# A minibinder against a leucine-rich repeat domain-containing protein

A tryptophan set among lysines and arginines is the most distinctive residue of this site on the target, a leucine-rich repeat domain-containing protein from a Chitinophagaceae bacterium. Beyond its basic helix lie strands that mix hydrophobic and charged side chains.

Target sequence: MFDVTAFFYLDMAKQNKRLKWRFEKMANAMLPYYHQLDFRLVDDFDDEAFAYVMPKVKGINMLDLNETEIGNVSIERISKIEYVKELRIKGCKAVNNEAIPFINDVPQLEYLHAKGTGITIDGLLQMKPNEHFRELLFSDDAGEDIAEKMARLKTILPNCRFIIDGKPYT

Starting 73-residue binder: MTLTPEEEKAILAKVGRKLERYLNDADDDDPDRTPGEIAGTVRLALLSEIDRVSRRLGEDIDISGYPFLQSSQ

Computed backbone of the complex, before any changes:
């Protein structure tokens, strides 16, 4: 008969071995503070890799995760870092509007580059008011007029520059 | 163990191609980066590819012969 406890232990041991050999040198090289920390050249950087690599990191001015395989759970982990001032998650297809509560909690966040994710204007309308938010890039996959929603978003983020699908929104 | 010359060439070629694309595909909103920041990004990519070899072989790769990979201590 299958032993659930033994199966869980063996599965965890297999995951630890995969992460250890796949990301060990990178994890050991992490510093507590970065002006820029950029993973765009790193293959296979998913939520498990992020969780393995990032525990030493305490504060980041610019974190670039563009085109990586991270999802909403990594955004939650980012919200627990001492500060992240600029977050670039362009093309992270596993990130969607469920990340917005975590984005609201990212300390000192002023720039979010979320083009090519599942974050939409409807999700962004759940952003908390923030006069320090300076730039927000996203994709709009609806074919409808967004002018009313953008007027509301400008009230939430009054000093923010918006770029939608690579085009400045005025 | 250490990387074979063939493994070194493959890793350098791959990271080089990724870096060239990275630098040439810049969006208007990409941040300016100093040479030191680019070097750090390349260092992470190289460490990642060496660990990929370690995972494939089931063996630790000695990097003590590559001072560039150890400058972030």
């Amino acid at each position: 008969m299958f032993d659930v406890t033994a199966f869980f232990y063996l599965d965890m041991a297999k995951q630890n071995k995969r992460l250890k050999w796949r990301f060990e040198k990178m994890a050991n090289a992490m510093l507590p503070y970065y002006h820029q920390l950029d993973f765009r050249l790193v293959d296979d950087f998913d939520d498990e890799a992020f969780a393995y690599v990032m525990p030493k990191v305490k504060g980041i001015n610019m974190l670039d995760l563009n085109e990586t395989e991270i999802g909403n759970v990594s955004i939650e982990r980012i919200s627990k870092i001492e500060y992240v001032k600029e977050l670039r998650i362009k093309g992270c297809k596993a990130v969607n509007n469920e990340a917005i509560p975590f984005i609201n909690d990212v300390p000192q966040l002023e720039y979010l580059h979320a083009k090519g994710t599942g974050i939409t204007i409807d999700g962004l309308l759940q952003m908390k008011p923030n006069e320090h938010f300076r730039e927000l890039l996203f994709s709009d996959d609806a074919g409808e007029d967004i002018a009313e929603k953008m007027a509301r978003l400008k009230t939430i983020l009054p000093n923010c520059r918006f770029i939608i699908d690579g085009k400045p929104y005025t | 163990m250490t990387l074979t010359p063939e493994e070194e060439k493959a890793i350098l070629a791959k990271v080089g191609r990724k870096l060239e694309r990275y630098l040439n595909d810049a969006d208007d909103d990409d941040p300016d980066r100093t040479p030191g920041e680019i070097a750090g990004t390349v260092r992470l990519a190289l460490l990642s590819e060496i660990d990929r070899v370690s995972r494939r072989l089931g063996e630790d790769i000695d990097i003590s012969g590559y001072p560039f990979l150890q400058s972030s201590q």

Every structure and outcome here comes from computation, not measurement. Each trial is compared with the incumbent, the best design so far, which is initially the starting binder. Residues belong to the binder unless marked as the target's.

## The central loop and neighbouring helices

Trial 1. Were the binder to take on R33Y, T41I, R55S and S72V, predicted binding would stay about the same, so the incumbent stands. In the loop, Tyr33 replaces salt bridges to target Asp38 and Asp64 with hydrogen bonds, suggesting that a neutral donor can serve. On helix 2, Ile41 packs as threonine does, while Ser55 trades target Arg18 and Trp21 for target Arg22.

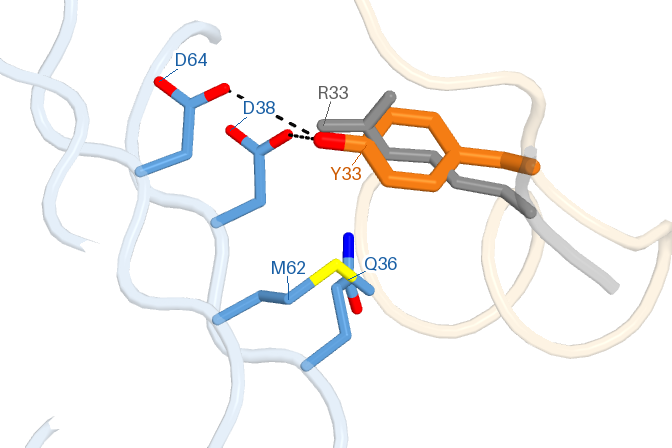
R33Y beside target Gln36, Asp38, Met62 and Asp64, with the old side chain gray, the new one orange and target residues blue. In every panel, a dashed line is a polar contact in that particular model; a bond that most other predictions lack is treated as absent in the text.

Trial 2. Under D27G, D29Q, R33E and G58P, predicted affinity drops sharply. Gly27 loses the salt bridge to target Lys90, and Gln29 lets go of target Arg88, His113 and Leu137. Glu33 puts an acid beside target Asp38, probably turning attraction into repulsion.

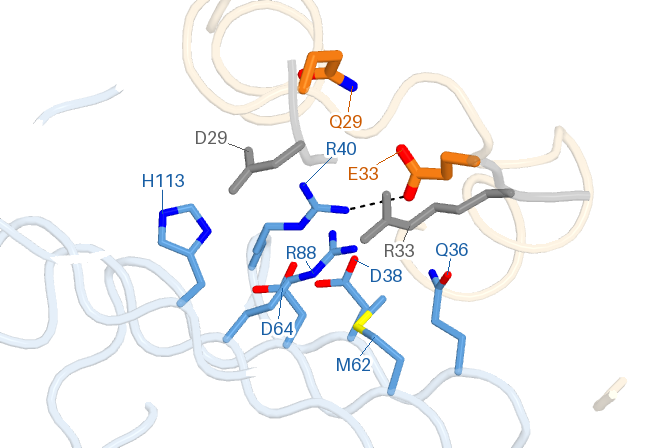
R33E and D29Q with target Gln36, Asp38, Arg40, Asp64, Arg88 and His113.

Trial 3. Once D29E, D30P, D51E and S72L are made, the modelled interaction is badly undermined. Pro30 gives up salt bridges to target Arg40 and Arg88, and Glu29 only grazes the surface, so proline may be distorting the loop. Glu51 still hydrogen-bonds to the target's backbone, but Leu47 and Ile50 leave target Lys25.

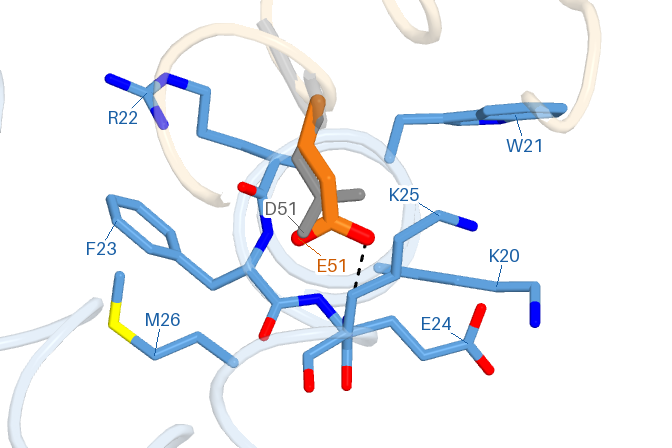
D51E against the target stretch from Lys20 to Met26.

Trial 4. The predicted change in binding for E37Q, R52V, G58D and E59V is negligible, and none is kept. Val52 still rests on target Arg22, shedding a like-charge pairing along with salt bridges to target Asp43 and Asp44. New hydrogen bonds, from Gln37 to target Gln36 and Asp58 to target Trp21, may compensate.

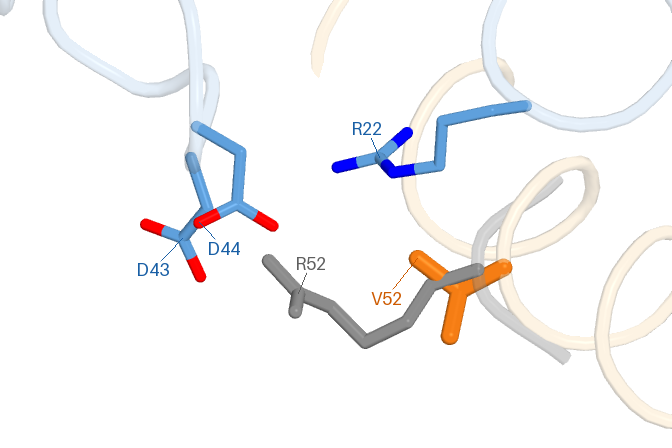
R52V with target Arg22, Asp43 and Asp44.

Trial 5. Predicted affinity for D30Y, L47Q, R52A and I63Y is severely compromised. Tyr30 lies against target Arg88 without aspartate's salt bridges, and Ala52 cannot pair with the target's acids. Gln47 and Tyr63 largely release target Lys25, so losses may accumulate across the site.

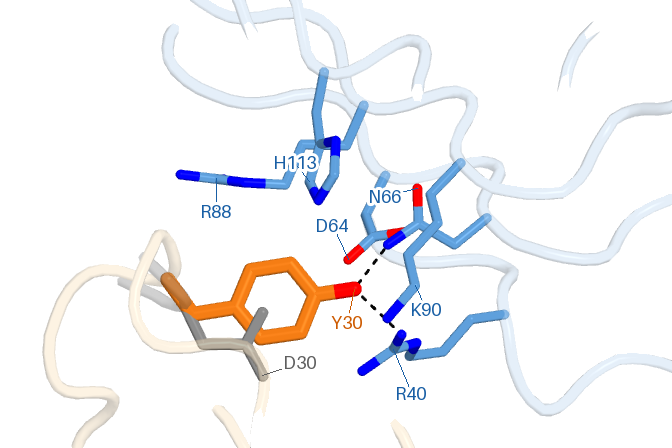
D30Y among target Arg40, Asp64, Arg88, Lys90 and His113.

## The helical face and the target's Leu41–Asp43 stretch

Trial 6. Were the binder to adopt K14F, K18R, E37K and R52M, the predicted result would be a large loss of binding. Phe14, on helix 1, and Met52 lose their salt bridges to target Asp43, although Arg18 keeps its own. Lys37 gains bridges to target Asp38 and Asp64, so the contacts do not fully explain the drop.

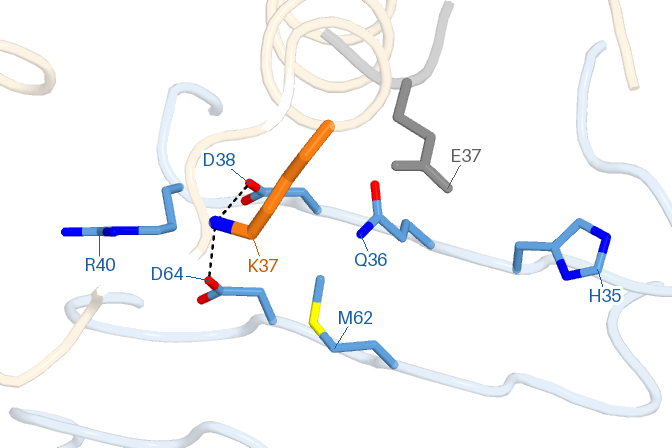
E37K with target Gln36, Asp38, Arg40, Met62 and Asp64.

Trial 7. Under K18Q, E49S, R52E and S54E, computed affinity falls steeply. No reliable bound arrangement emerges, so new contacts cannot be read. In the incumbent, Lys18 and Arg52 pair with target Asp43; neutralizing one and reversing the other plausibly removes that attraction.

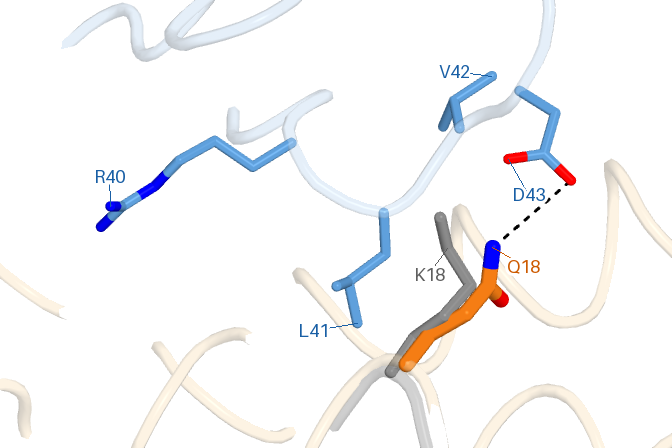
K18Q with target Arg40, Leu41, Val42 and Asp43.

Trial 8. Once D27L, D30Y, E37I and D51S are made, the predicted interaction is greatly weakened, and the binder's placement is uncertain. The edits remove acids that pair with target Lys90, Arg40, Arg88 and Lys25, which may cost too much charge complementarity at once.

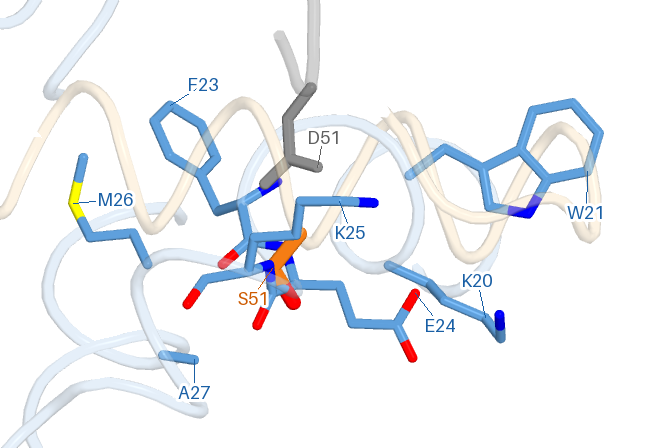
D51S near target Trp21, Glu24 and Lys25, with the variant laid onto the earlier design's pose.

Trial 9. The predicted change in binding for K18W, D30Y, G58F and I61W is a large decrease, again without a trustworthy pose. Aromatic rings cannot reproduce the salt bridges of Lys18 and Asp30, and their bulk may crowd the interface.

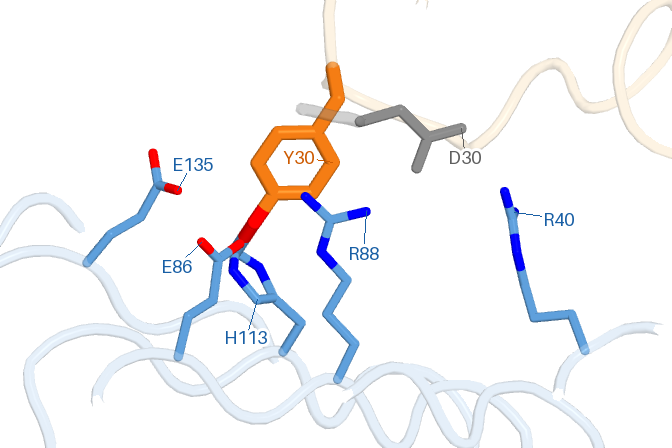
D30Y with target Arg40, Glu86, Arg88, His113 and Glu135.

## The target's Arg18 and Leu137 edges

Trial 10. Predicted affinity for D29E, R52K, R55E and S71K is improved, and this variant becomes the incumbent. Where Arg55 lies against target Arg18, Glu55 forms a salt bridge, a plausible gain on so basic a helix. Lys52 still pairs with target Asp43. Glu29 holds target Arg88 and Leu137 but releases target His113, and Lys71 makes no lasting contact.

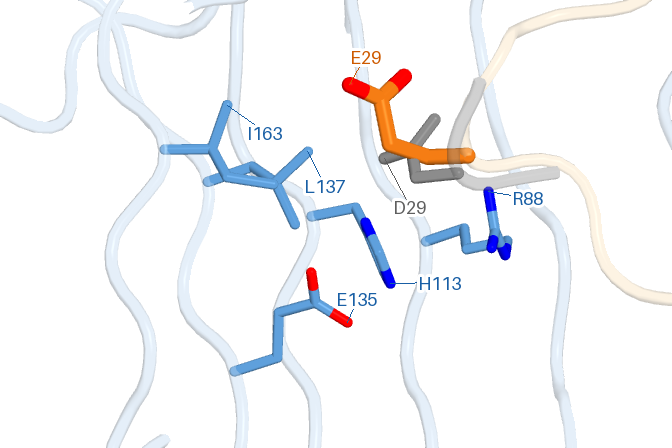
D29E with target Arg88, His113, Leu137 and Ile163.

Trial 11. Were the new incumbent to take on E20K, E29D, E55K and S72A, a loss of binding would be expected. Asp29 keeps glutamate's contacts and Lys20 stays clear of the target. Lys55 forfeits the bridge to target Arg18, making that charge reversal the likeliest cause, though it is not isolated.

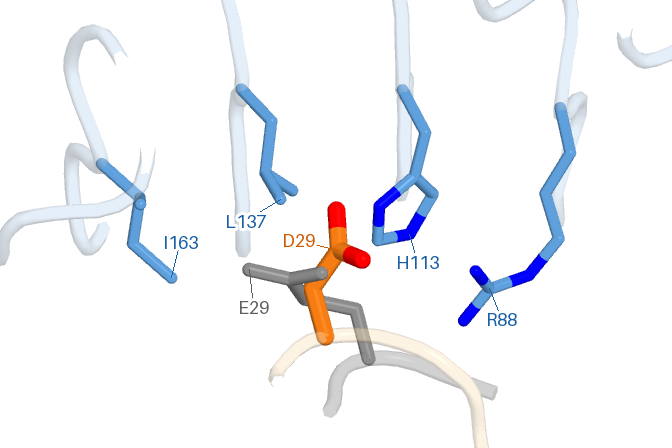
E29D with target Arg88, His113, Leu137 and Ile163.

## Around the target's Asp38 and Lys25

Trial 12. Under K14P, Y22F, L47R and K52P, predicted affinity goes far down, leaving no dependable pose. Prolines replace lysines that pair with target Asp43 and probably disrupt both helices. Arg47 would also bring positive charge toward target Lys25.

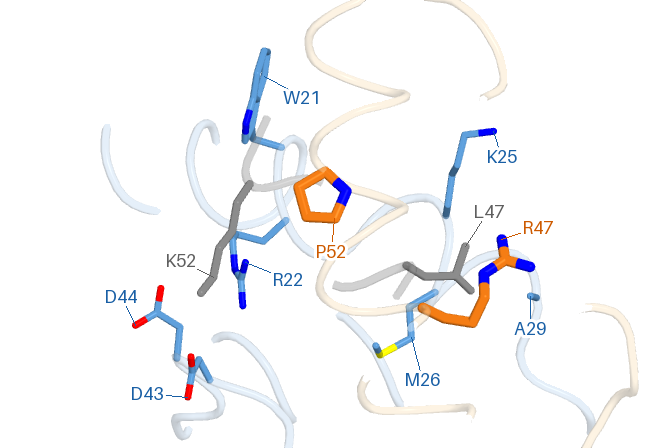
K52P and L47R with target Arg22, Lys25, Met26, Asp43 and Asp44.

Trial 13. Once Y22K, R33S, T41L and E59R are made, the modelled interaction is undermined. Lys22 still touches target Arg40 and Leu41 but loses tyrosine's hydrogen bond to target Asp38, while short Ser33 loses the salt bridge to the same acid. Leu41 preserves the packing there, perhaps covering a carboxylate now short of partners.

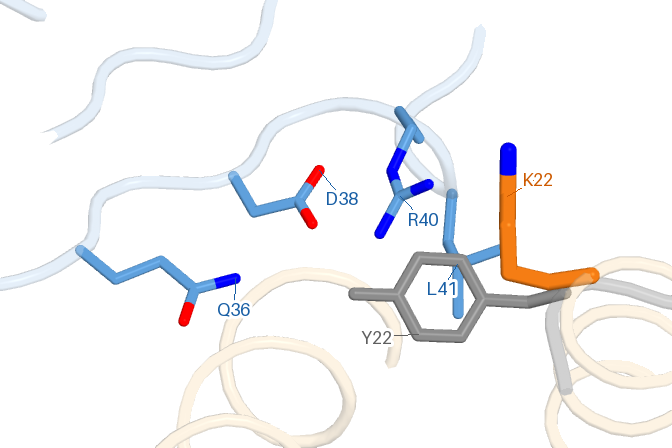
Y22K with target Gln36, Asp38, Arg40 and Leu41.

Trial 14. The computed change in binding for K14R, R33A, D60E and I61L is a steep decrease. Ala33 has no side-chain donor for target Gln36 or Asp38. Arg14 and Glu60 keep their charges yet lose bridges to target Asp43 and Lys25 respectively, suggesting that geometry matters alongside charge.

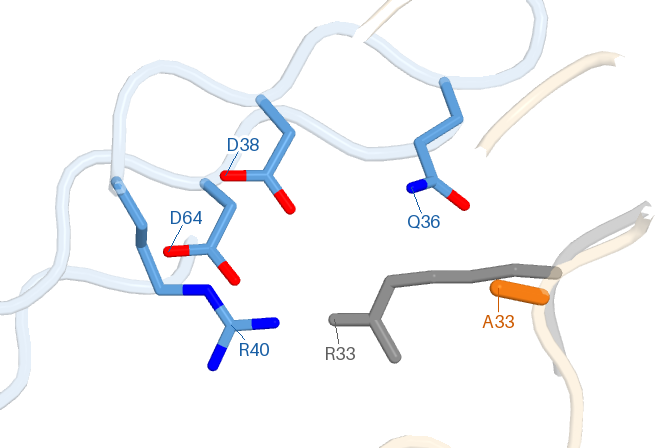
R33A with target Gln36, Asp38, Arg40 and Asp64.

Trial 15. Predicted affinity for Y22F, L47I, E49I and I61E is heavily compromised. Lacking the hydroxyl, Phe22 cannot hydrogen-bond to target Asp38. Ile47 and Glu61 only skim target Lys25, and Ser48 loses its hydrogen bonds to target Arg22, so helix 2 may also sit less well.

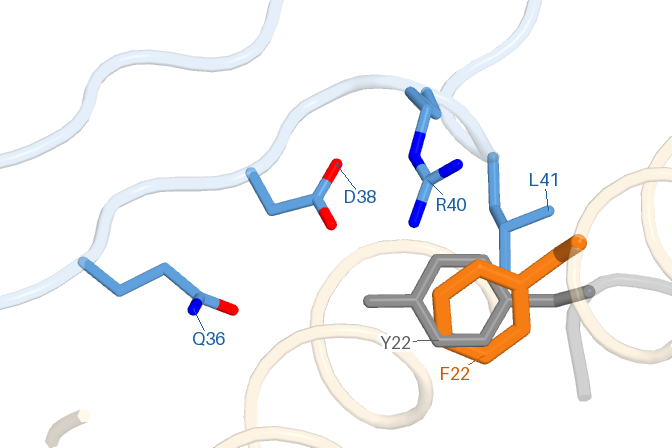
Y22F with target Gln36, Asp38, Arg40 and Leu41.

## The target's Trp21, and the binder's loop and tail

Trial 16. Were the binder to take on D30N, D51L, S54Q and S72L, predicted binding would improve, so these edits are carried forward. Gln54 reaches farther than serine, hydrogen-bonding to target Lys25 and the backbone of target Trp21. Leu51 loses hydrogen bonds to the target's backbone but stays against target Arg22 and Lys25, while Leu72 settles on target Ala29. The gains apparently outweigh the salt bridges that Asn30 surrenders.

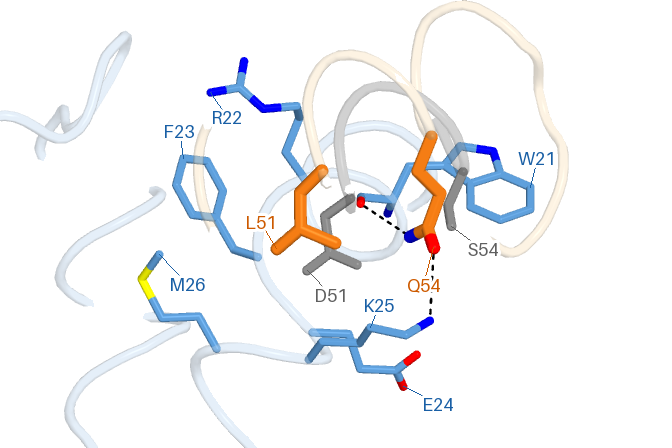
D51L and S54Q against the target stretch from Trp21 to Met26.

Trial 17. Under T2K, A26F, D32P and G36A, predicted affinity goes up, giving a new incumbent. Direct contacts explain little, since Phe26 merely brushes target Arg40 and the rest make no stable contact. Pro32 and Ala36 might steady the loop and helix 2. Elsewhere, Tyr22 regains its hold on target Asp38 and Leu41.

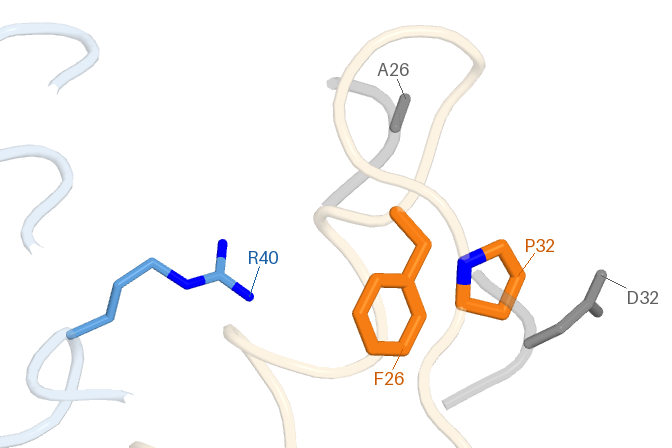
A26F and D32P with target Arg40, the old binder laid onto the new pose.

Trial 18. Once K18I, I61Q, K71W and Q73I are made, the predicted interaction is severely weakened. Ile18 still touches target Leu41 but loses the hydrogen bond to its backbone and the bridge to target Asp43. In the tail, Trp71 abandons target Asn28, Ala29 and Leu31, and Ile73 also leaves that leucine. Either region could account for the loss.

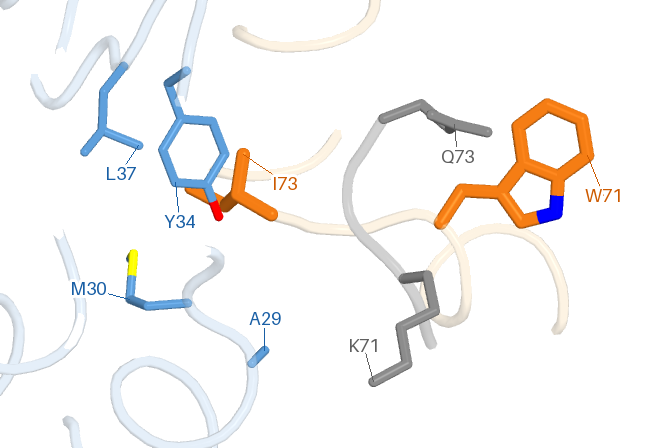
K71W and Q73I with target Ala29, Met30, Tyr34 and Leu37, the old binder laid onto the new pose.

## The whole interface

The best design is that of trial 17, which also carries the edits of trials 10 and 16 and is predicted to bind far better than the start.

Final sequence: MKLTPEEEKAILAKVGRKLERYLNDFDDENPPRTPAEIAGTVRLALLSEILKVQERLGEDIDISGYPFLQKLQ

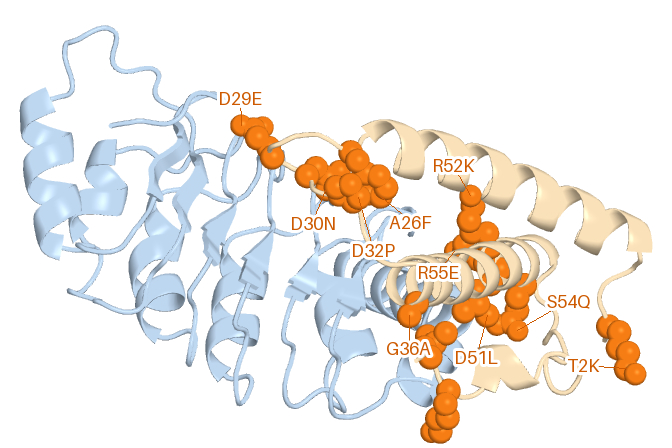
The final complex, with the target pale blue, the binder pale orange and side chains that differ from the start as orange spheres.

The predictions favor a packed centre, with Thr41, Leu44, Ala45 and Leu47 covering target Met26, Phe39, Leu41 and Val42. Around it, they favor lysines at 18 and 52 for target Asp43, tyrosine at 22 for target Asp38, and a long hydrogen-bond donor at 33. The target's basic helix appears to suit leucine at 51, glutamine at 54 and acids at 55 and 60. Glu29 reaches target Arg88 and Lys115, while Lys71, Leu72 and Gln73 lie over target Ala29 and Leu31.

Because the edits come in groups, these preferences remain inferences. The predictions disfavor designs with proline in the helices, tyrosine or proline at 30, a small or acidic residue at 33, a neutral residue at 18, or a replacement for Tyr22.